# A nanobody on the acidic face of a death-on-curing toxin

The surface at issue is a ridge of helix and loop, rich in acidic side chains but broken up by small greasy patches. It belongs to a type II toxin-antitoxin system toxin of the death-on-curing family, from *Nocardia cyriacigeorgica*. The binder that covers it is a nanobody, a single antibody domain. Everything said here about structure and binding comes from computation; none of it has been measured at the bench.

Toxin sequence: MINSVVLGGSAEIRDAGLLAAAATRPDAVLAGQDAYPTIEEKAAAVLHSVVRTRPFVRGNKATGWIACRMMLRCQKKRPSLSTAEAYDLIDELVTVDMSVAELVAAMKITDG

Starting nanobody sequence: EVQLVESGGGLVQAGGSLRLSCVASGIIISKSRMAWYRQPPGNERDWVATIRSLGPVYADSVKGRFTVSRDNAKNTLYLQMNSLEPEDTATYYCWDSNSKIWGQGTLVTVSS

Here is the predicted structure of the unmutated complex.
């Protein structure tokens, strides 16, 4: 579990229903079509849900970001952000109404 | 009272350019997170571009063709649209994230 690694121990789940929702969001179907058809959108949807709904007691930002990067890495992709830029983006995601589409664009995802 | 007024829409041939303006009152545009959306005829409203402190972001469909900018002295947000395609036909809306106010929209029609 990514959250348990982030916390150096057992995962601290605040709301198991919100966690399940975040985990299944990438596979959501709307009107018979994938709501998030690309890996970029699926990874951003996980990050968006974890950061905004906070299914863990703490470590939501770190857990969401790591999960997003792992999903992208499975398809040989990565955000092309510095550590400082990533931190600022996650803070923006917490503080403003940022859509999944905006989040994908802001991550500057590239191959590699 | 916050007010956003779009202008600059019209009829243009494919391959052409237009610049949309969004004049703001009741907010300081230099401190605002603002966006352009568009609603094609008979379709849902789509995100186009967002201007933000960490730099602008664009939907994939317009990246490289559209540029969002602002003139702080005129309290005006711009959308420069180049290489227009018939699929860009829509009513374009200005949005301010902080006040959650929409403009009235300006119609852009791109003929083939």
């Amino acid at each position: 579990m990514i959250n348990s690694v982030v916390l150096g121990g057992s995962a601290e789940i605040r709301d198991a229903g919100l966690l399940a929702a975040a985990a299944t969001r990438p596979d959501a179907v709307l009107a018979g079509q994938d709501a998030y058809p690309t890996i970029e959108e699926k990874a951003a949807a996980v990050l968006h849900s974890v950061v905004r709904t906070r299914p863990f007691v703490r470590g939501n930002k770190a857990t969401g970001w790591i999960a997003c990067r792992m999903m992208l890495r499975c398809q040989k992709k990565r955000p092309s952000l510095s550590t400082a830029e990533a931190y600022d983006l996650i803070d923006e995601l917490v503080t403003v109404d940022m859509s999944v589409a905006e989040l994908v664009a802001a991550m500057k995802i590239t191959d590699g | 009272e916050v007010q956003l007024v779009e202008s600059g829409g019209g009829l243009v041939q494919a391959g052409g350019s237009l610049r949309l303006s969004c004049v703001a009152s009741g907010i300081i545009i230099s401190k605002s997170r603002m966006a352009w959306y568009r609603q094609p005829p008979g379709n849902e409203r789509d995100w186009v571009a967002t201007i933000r402190s960490l730099g602008p972001v664009y939907a994939d469909s317009v990246k490289g063709r559209f540029t969002v900018s602002r003139d702080n002295a005129k309290n005006t947000l711009y959308l420069q649209m180049n290489s227009l395609e018939p699929e860009d036909t829509a009513t374009y809306y200005c949005w301010d994230s902080n006040s959650k106010i929409w403009g009235q929209g300006t119609l852009v029609t791109v003929s083939s």

Residues are numbered sequentially along each chain as shown, not by an antibody scheme.

## The toxin surface and the starting contacts

One helical stretch of the toxin offers Glu85, Asp88, Leu89 and Glu92. A loop follows, with Val96, Asp97, Met98 and Ser99, and then a second helical stretch with Ala101, Glu102, Ala105 and Ala106. The acids invite positive or hydrogen-bonding partners; the alanines, Val96 and Met98 invite nonpolar ones.

In the starting nanobody, Arg33 in the first loop forms salt bridges with the toxin's Glu92 and Glu102 and rests against Val96. In the second loop, Thr50 hydrogen-bonds to Glu102, Arg52 pairs with Glu92, Leu54 covers Asp88 and Glu92, and Val57 sits on Ala105 and Ala106. Framework Trp47 lies over Ala101, Glu102 and Ala105, while Lys100 in the third loop pairs with Asp97. This is the first "best design so far".

## The second loop along the helices

The first mutant has aspartate in place of Leu54 and proline in place of Tyr58. It comes out far behind in the prediction, and the starting design stays the best so far. Leu54 covers Asp88 and Glu92, whereas Tyr58 only grazes Ala105. The mutant yields no reliable placement, so its new contacts cannot be read. Aspartate probably suffers from repulsion by the toxin's acids, though the proline may contribute.

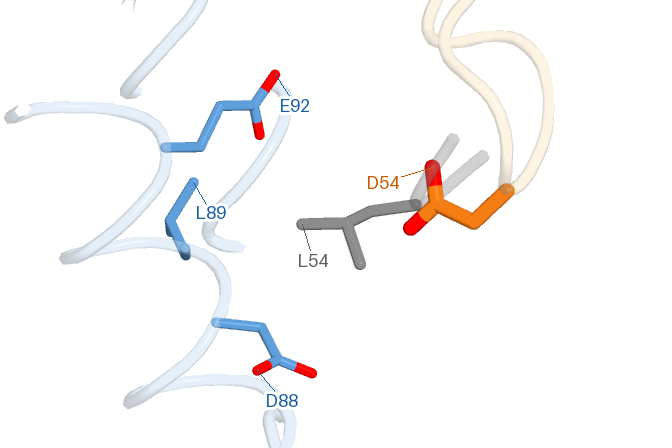
Aspartate (orange) in place of Leu54 (gray), laid onto the earlier design's pose, with the toxin's Asp88, Leu89 and Glu92 in blue. The close-ups each come from a single predicted structure, whose polar contacts are dashed; a bond that most other predictions lack is treated as absent in the text.

The next mutant carries serine in place of Thr50 and phenylalanine in place of Leu54. Predicted affinity is much lower, and the best design so far is kept. Serine retains the hydroxyl that threonine has near Glu102, and phenylalanine is still nonpolar, yet the model finds no dependable pose. The contacts offer no explanation, and the two changes cannot be separated.

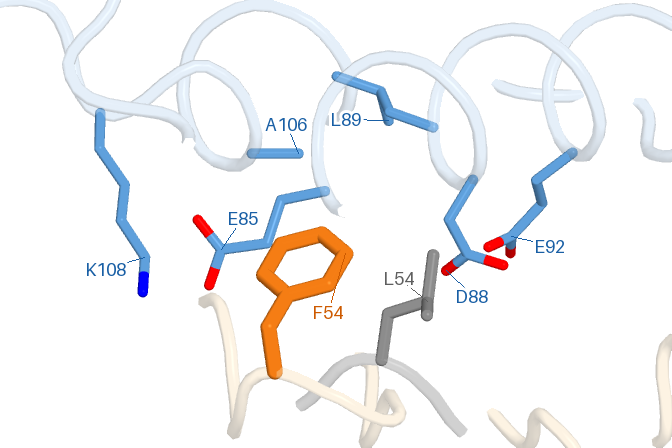
Phenylalanine in place of Leu54, with the toxin's Glu85, Asp88, Leu89 and Glu92 among the residues drawn.

Another mutant keeps that serine in place of Thr50 but puts alanine in place of Leu54. The predicted effect is strongly negative, so nothing is carried forward. Again the binder cannot be placed with confidence. Alanine is much smaller than leucine and can cover less of the surface by Asp88 and Glu92, which may be part of the problem; the serine is not ruled out.

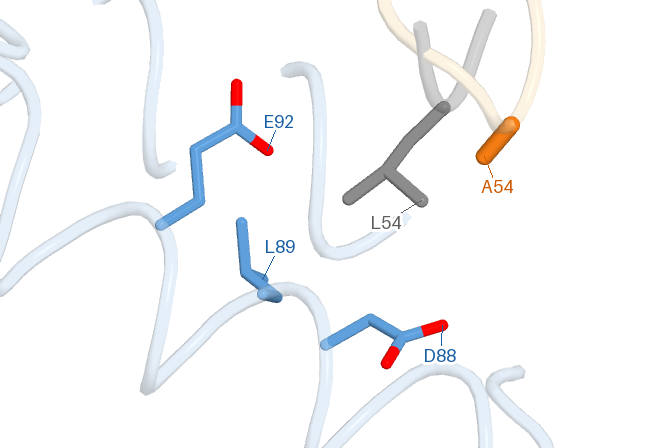
Alanine in place of Leu54, beside the toxin's Asp88, Leu89 and Glu92.

Now tyrosine stands in place of Leu54 and tryptophan in place of Tyr58. This mutant comes out behind in the prediction, by a clear but smaller margin, and is set aside. Here the pose is readable. Tyr54 rests on Glu85 and Asp88 and hydrogen-bonds to Asp88, but no longer covers Glu92; Trp58 grazes Ala105 just as tyrosine did. A gained hydrogen bond does not bring a better prediction, and the contacts do not show why.

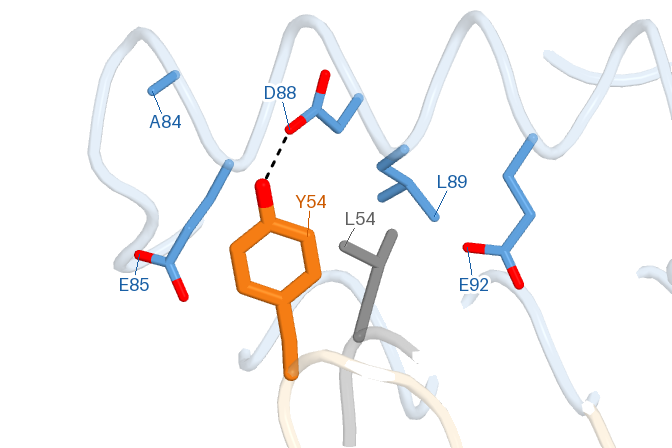
Tyrosine in place of Leu54, with the toxin's Ala84, Glu85, Asp88, Leu89 and Glu92.

Phenylalanine in place of Leu54 returns in the next mutant, this time with asparagine in place of Ser30. Predicted affinity is lower, again plainly, and the best design so far stands. Position 30 has no steady contact with the toxin before or after. Phe54 lies against Ala84, Glu85 and Asp88, and the binder's Arg52 gains a salt bridge with Asp88. These contacts look respectable, so the drop remains unexplained.

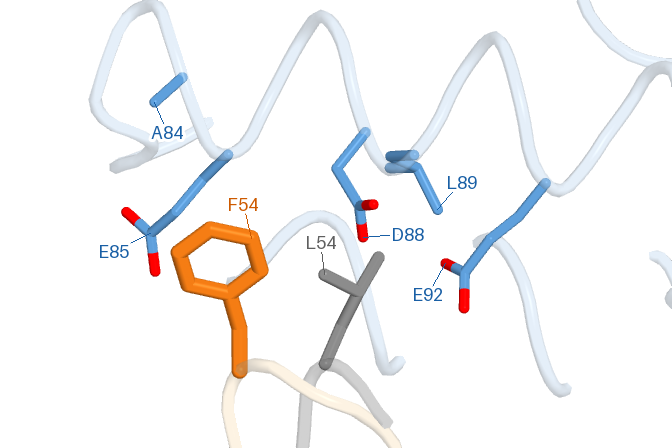
Phenylalanine in place of Leu54, with the toxin's Ala84, Glu85, Asp88, Leu89 and Glu92.

A single change follows: glutamate in place of Leu54. It is predicted to be strongly damaging and is not kept. With nothing else altered, the loss belongs to this position. The model gives no trustworthy pose, but the likely reason is simple: a negative side chain replaces a nonpolar one beside Asp88 and Glu92.

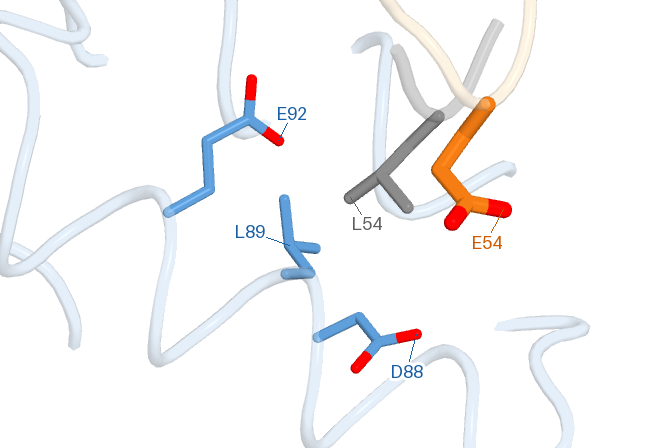
Glutamate in place of Leu54, near the toxin's Asp88, Leu89 and Glu92.

Next, lysine takes the place of Thr50 and phenylalanine that of Val57. The mutant falls far behind in the prediction, leaving the best design so far untouched. Lysine's charge is opposite to that of Glu102, so charge alone would not forecast this. Val57 sits on the small Ala105 and Ala106, where phenylalanine's bulk may be hard to fit. No confident placement emerges to test that idea.

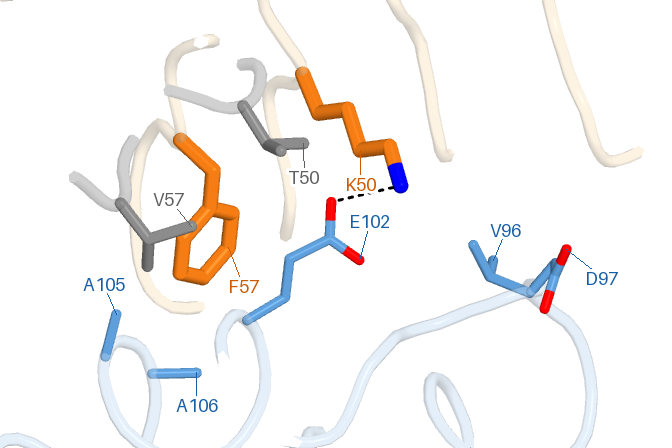
Lysine in place of Thr50 and phenylalanine in place of Val57, with the toxin's Val96, Asp97, Glu102, Ala105 and Ala106.

Isoleucine in place of Thr50 is then paired with histidine in place of Lys100. Predicted affinity is again much lower, and the mutant is dropped. Thr50 hydrogen-bonds to Glu102 and Lys100 forms a salt bridge with Asp97. Isoleucine has no polar group to replace the first contact, a plausible part of the loss, but the pose is unreliable and the histidine may matter too.

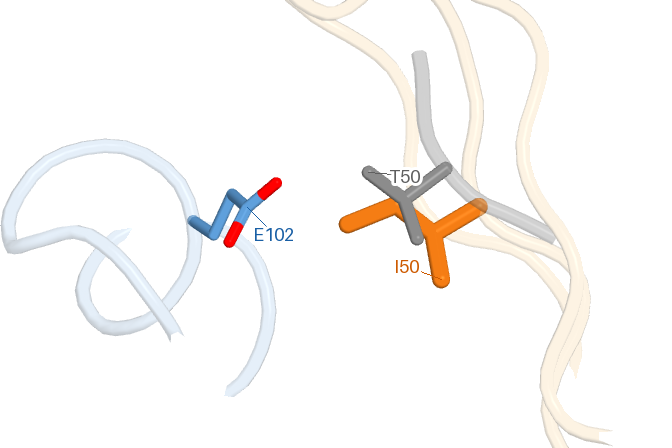
Isoleucine in place of Thr50, facing the toxin's Glu102.

## Arg33 and Arg52, facing Glu92

This mutant has threonine in place of Arg33 and aspartate in place of Tyr58. The predicted effect is strongly negative, and the best design so far does not change. Uncharged threonine cannot keep Arg33's salt bridges with Glu92 and Glu102. Aspartate also adds negative charge near an acidic surface, which probably hurts. With no settled pose, the shares of the two changes stay unknown.

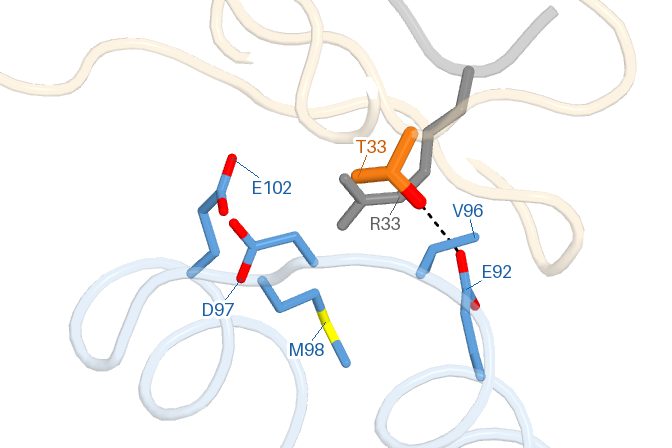
Threonine in place of Arg33, with the toxin's Glu92, Val96, Asp97, Met98 and Glu102.

Isoleucine in place of Arg52 comes together with asparagine in place of Ser97. This mutant comes out ahead in the prediction and becomes the best design so far. Arg52's salt bridge with Glu92 disappears, and Ile52 only skims Leu89, Glu92, Met98 and Ala106. Arg33 loses its bridge to Glu102, and Leu54 leaves Asp88 and Glu92. In exchange, Ser53 hydrogen-bonds to Glu92 through both backbone and side chain, Thr50 adds packing on Glu102, and the side chain of Asn97 reaches the backbone of Asp97. These new polar contacts may offset the lost charge pairs, but neither change can claim the gain alone.

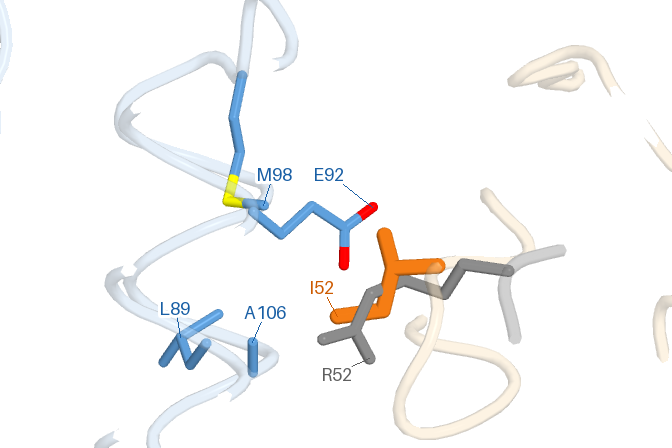
Isoleucine in place of Arg52, with the toxin's Leu89, Glu92, Met98 and Ala106.

Building on that design, threonine replaces Ile52 and glycine replaces Leu54. The result is predicted to be strongly damaging, and the parent is retained. Leu54 now rests on Glu85 and Leu89, and glycine has no side chain with which to do so. The combined loss of nonpolar surface is a reasonable suspect, although the model gives no clear pose.

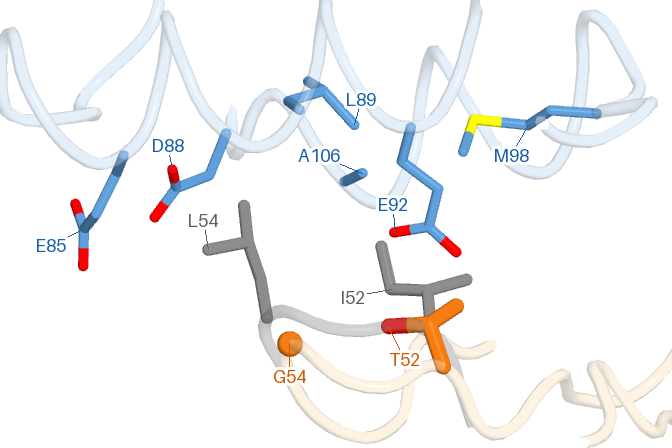
Threonine in place of Ile52 and glycine in place of Leu54, laid onto the earlier design's pose, with the toxin's Glu85, Asp88, Leu89, Glu92, Met98 and Ala106.

## The first and third loops around Val96

Phenylalanine in place of Arg33 is tried with histidine in place of Asn97. Predicted affinity is higher, and both changes are carried forward. Arg33 had a salt bridge with Glu92, a hydrogen bond to the backbone of Asp97, and packing on Val96 and Met98. Phe33 keeps the packing on those two and also touches Glu92. His97 gives up asparagine's bond to Asp97 but leans on Val96 and hydrogen-bonds to Glu102, as Trp47 now does. Nonpolar Phe33 probably suits Val96 and Met98, though the pair's gain cannot be divided.

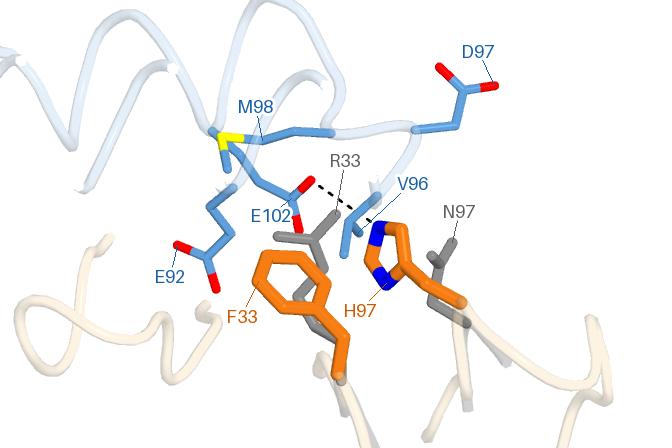
Phenylalanine in place of Arg33 and histidine in place of Asn97, with the toxin's Glu92, Val96, Asp97, Met98 and Glu102.

Leucine in place of Phe33 is tested alone. It is predicted to be advantageous and gives a new best design so far. Leu33 itself touches less, only Val96, but its neighbours do more: Ile52 packs against Met98 and His97 against Glu102. Perhaps the smaller, still nonpolar side chain lets the surrounding residues settle better.

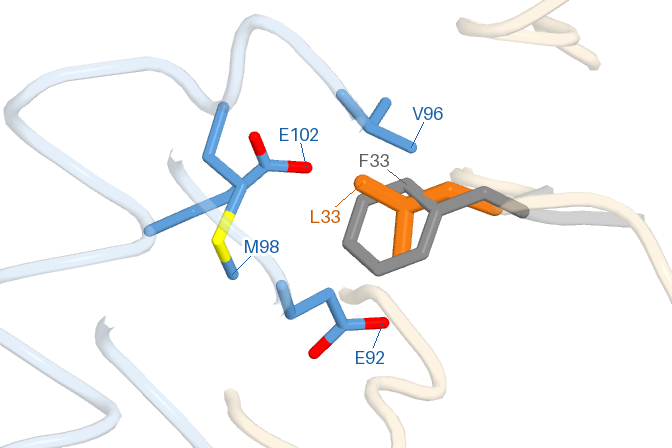
Leucine in place of Phe33, with the toxin's Glu92, Val96, Met98 and Glu102.

Another single change puts isoleucine in place of His97. The mutant comes out far behind in the prediction, so His97 remains. Isoleucine still covers Val96, but the histidine's hydrogen bonds to Glu102 and to the backbone of Asp97 vanish, along with its packing on Glu102. Ile52 also slips off Ala106. The likely reason is that a purely nonpolar side chain cannot replace those polar contacts.

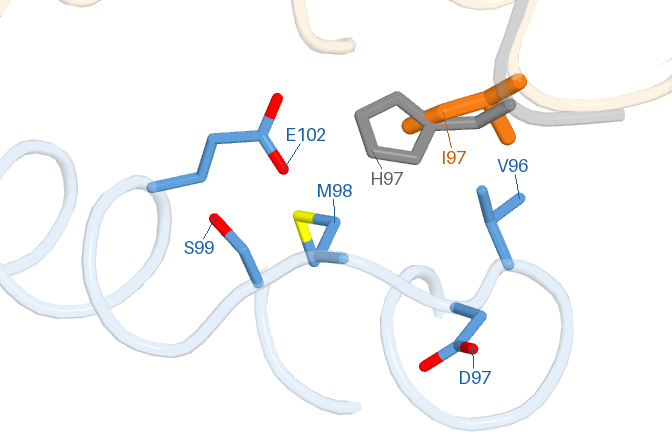
Isoleucine in place of His97, with the toxin's Val96, Asp97, Met98, Ser99 and Glu102.

Isoleucine in place of Leu33 and methionine in place of Leu54 make a conservative-looking pair. Even so, the predicted effect is strongly negative, and neither is adopted. Ile33 still meets Val96 and Met54 still meets Glu85; the listed difference is that Ile52 loses Ala106. That seems too little to account for so large a drop, and the pair hides which change matters more.

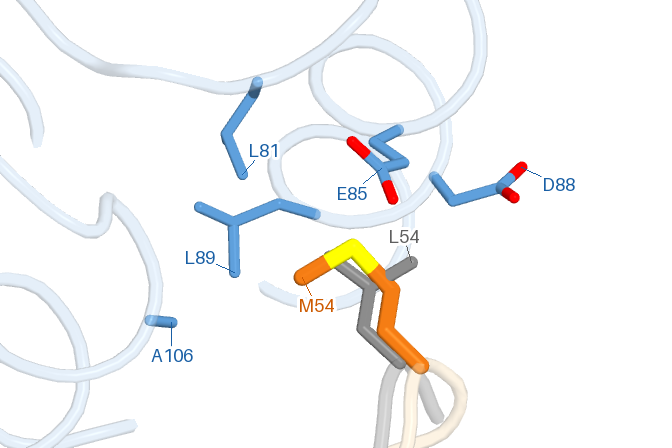
Methionine in place of Leu54, with the toxin's Leu81, Glu85, Asp88, Leu89 and Ala106.

## Ile52, Ser53 and the neighbouring Asn98

Arginine in place of Ile52 is combined with tyrosine in place of Asn98. Predicted affinity is much lower, and the best design so far holds. Arg52 regains a salt bridge with Glu92 and stays on Ala106, while Tyr98 packs on Thr95 and Val96. But Ser53 loses its hydrogen bonds to Glu92, and Leu33 loses Val96. The regained charge pair may come at the expense of those contacts, though tyrosine could share the blame.

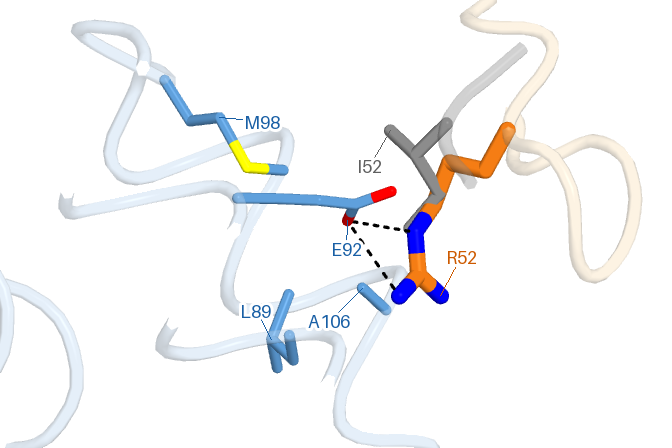
Arginine in place of Ile52, with the toxin's Leu89, Glu92, Met98 and Ala106.

Proline in place of Ser53 joins aspartate in place of Asn98. The mutant is predicted to be strongly damaging and is rejected. Ser53 bonds to Glu92 through backbone and side chain; proline has neither a hydroxyl nor a backbone NH, so it probably cannot stand in. Asn98 barely meets Val96, and the aspartate's effect is not isolated. No firm pose is available.

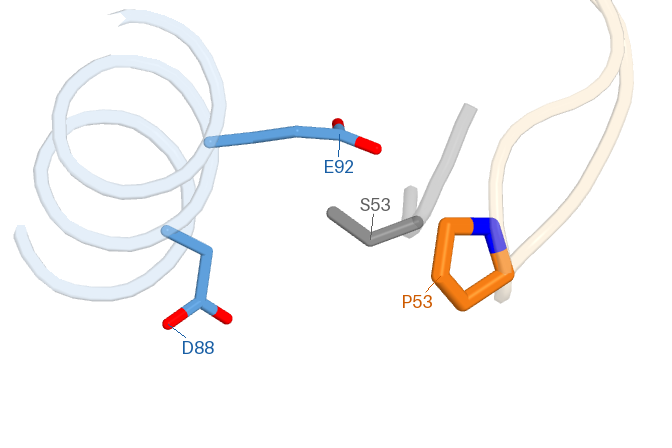
Proline in place of Ser53, laid onto the earlier design's pose, with the toxin's Asp88 and Glu92.

## The assembled interface

The overall best is the design with Leu33, Ile52 and His97, which replace the starting Arg33, Arg52 and Ser97. Its predicted affinity is far higher than that of the starting nanobody, and its modelled interface is confident.

Final nanobody sequence: EVQLVESGGGLVQAGGSLRLSCVASGIIISKSLMAWYRQPPGNERDWVATIISLGPVYADSVKGRFTVSRDNAKNTLYLQMNSLEPEDTATYYCWDHNSKIWGQGTLVTVSS

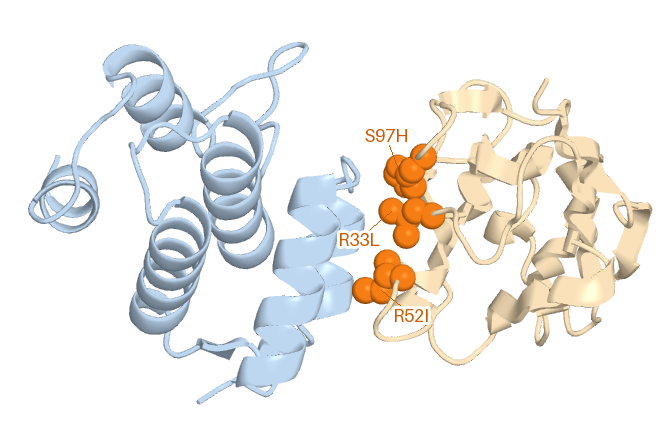
The whole final complex, with the toxin pale blue, the nanobody pale orange and the side chains that differ from the start as orange spheres.

## What this surface wants from a binder

The predictions favor a binder that meets the toxin's acids mainly with hydrogen bonds and its small greasy patches with fitted nonpolar side chains. At position 33, leucine beats phenylalanine in a direct comparison beside Val96. At 52, isoleucine belongs to the favored designs, reaching Met98 and Ala106, and both attempts to replace it fall far behind, though always with a second change. At 97, histidine is preferred to isoleucine, consistent with a need for polar contact with Glu102 and Asp97.

Leu54 is best left alone: every replacement tried there scores worse in the prediction, and glutamate does so unaided. Added negative charge near Asp88 and Glu92 is the clearest thing to avoid. Thr50, Ser53 and Val57 also deserve to be kept, with Thr50 and Ser53 serving Glu102 and Glu92 and Val57 covering Ala105 and Ala106, but their replacements were only tested in pairs. Trp47, never altered, spans Ala101, Glu102 and Ala105.

The broader lesson is that a salt bridge is not automatically worth its place. Here, predicted affinity rises as two arginines give way to nonpolar residues, while neighbouring side chains take up the polar work.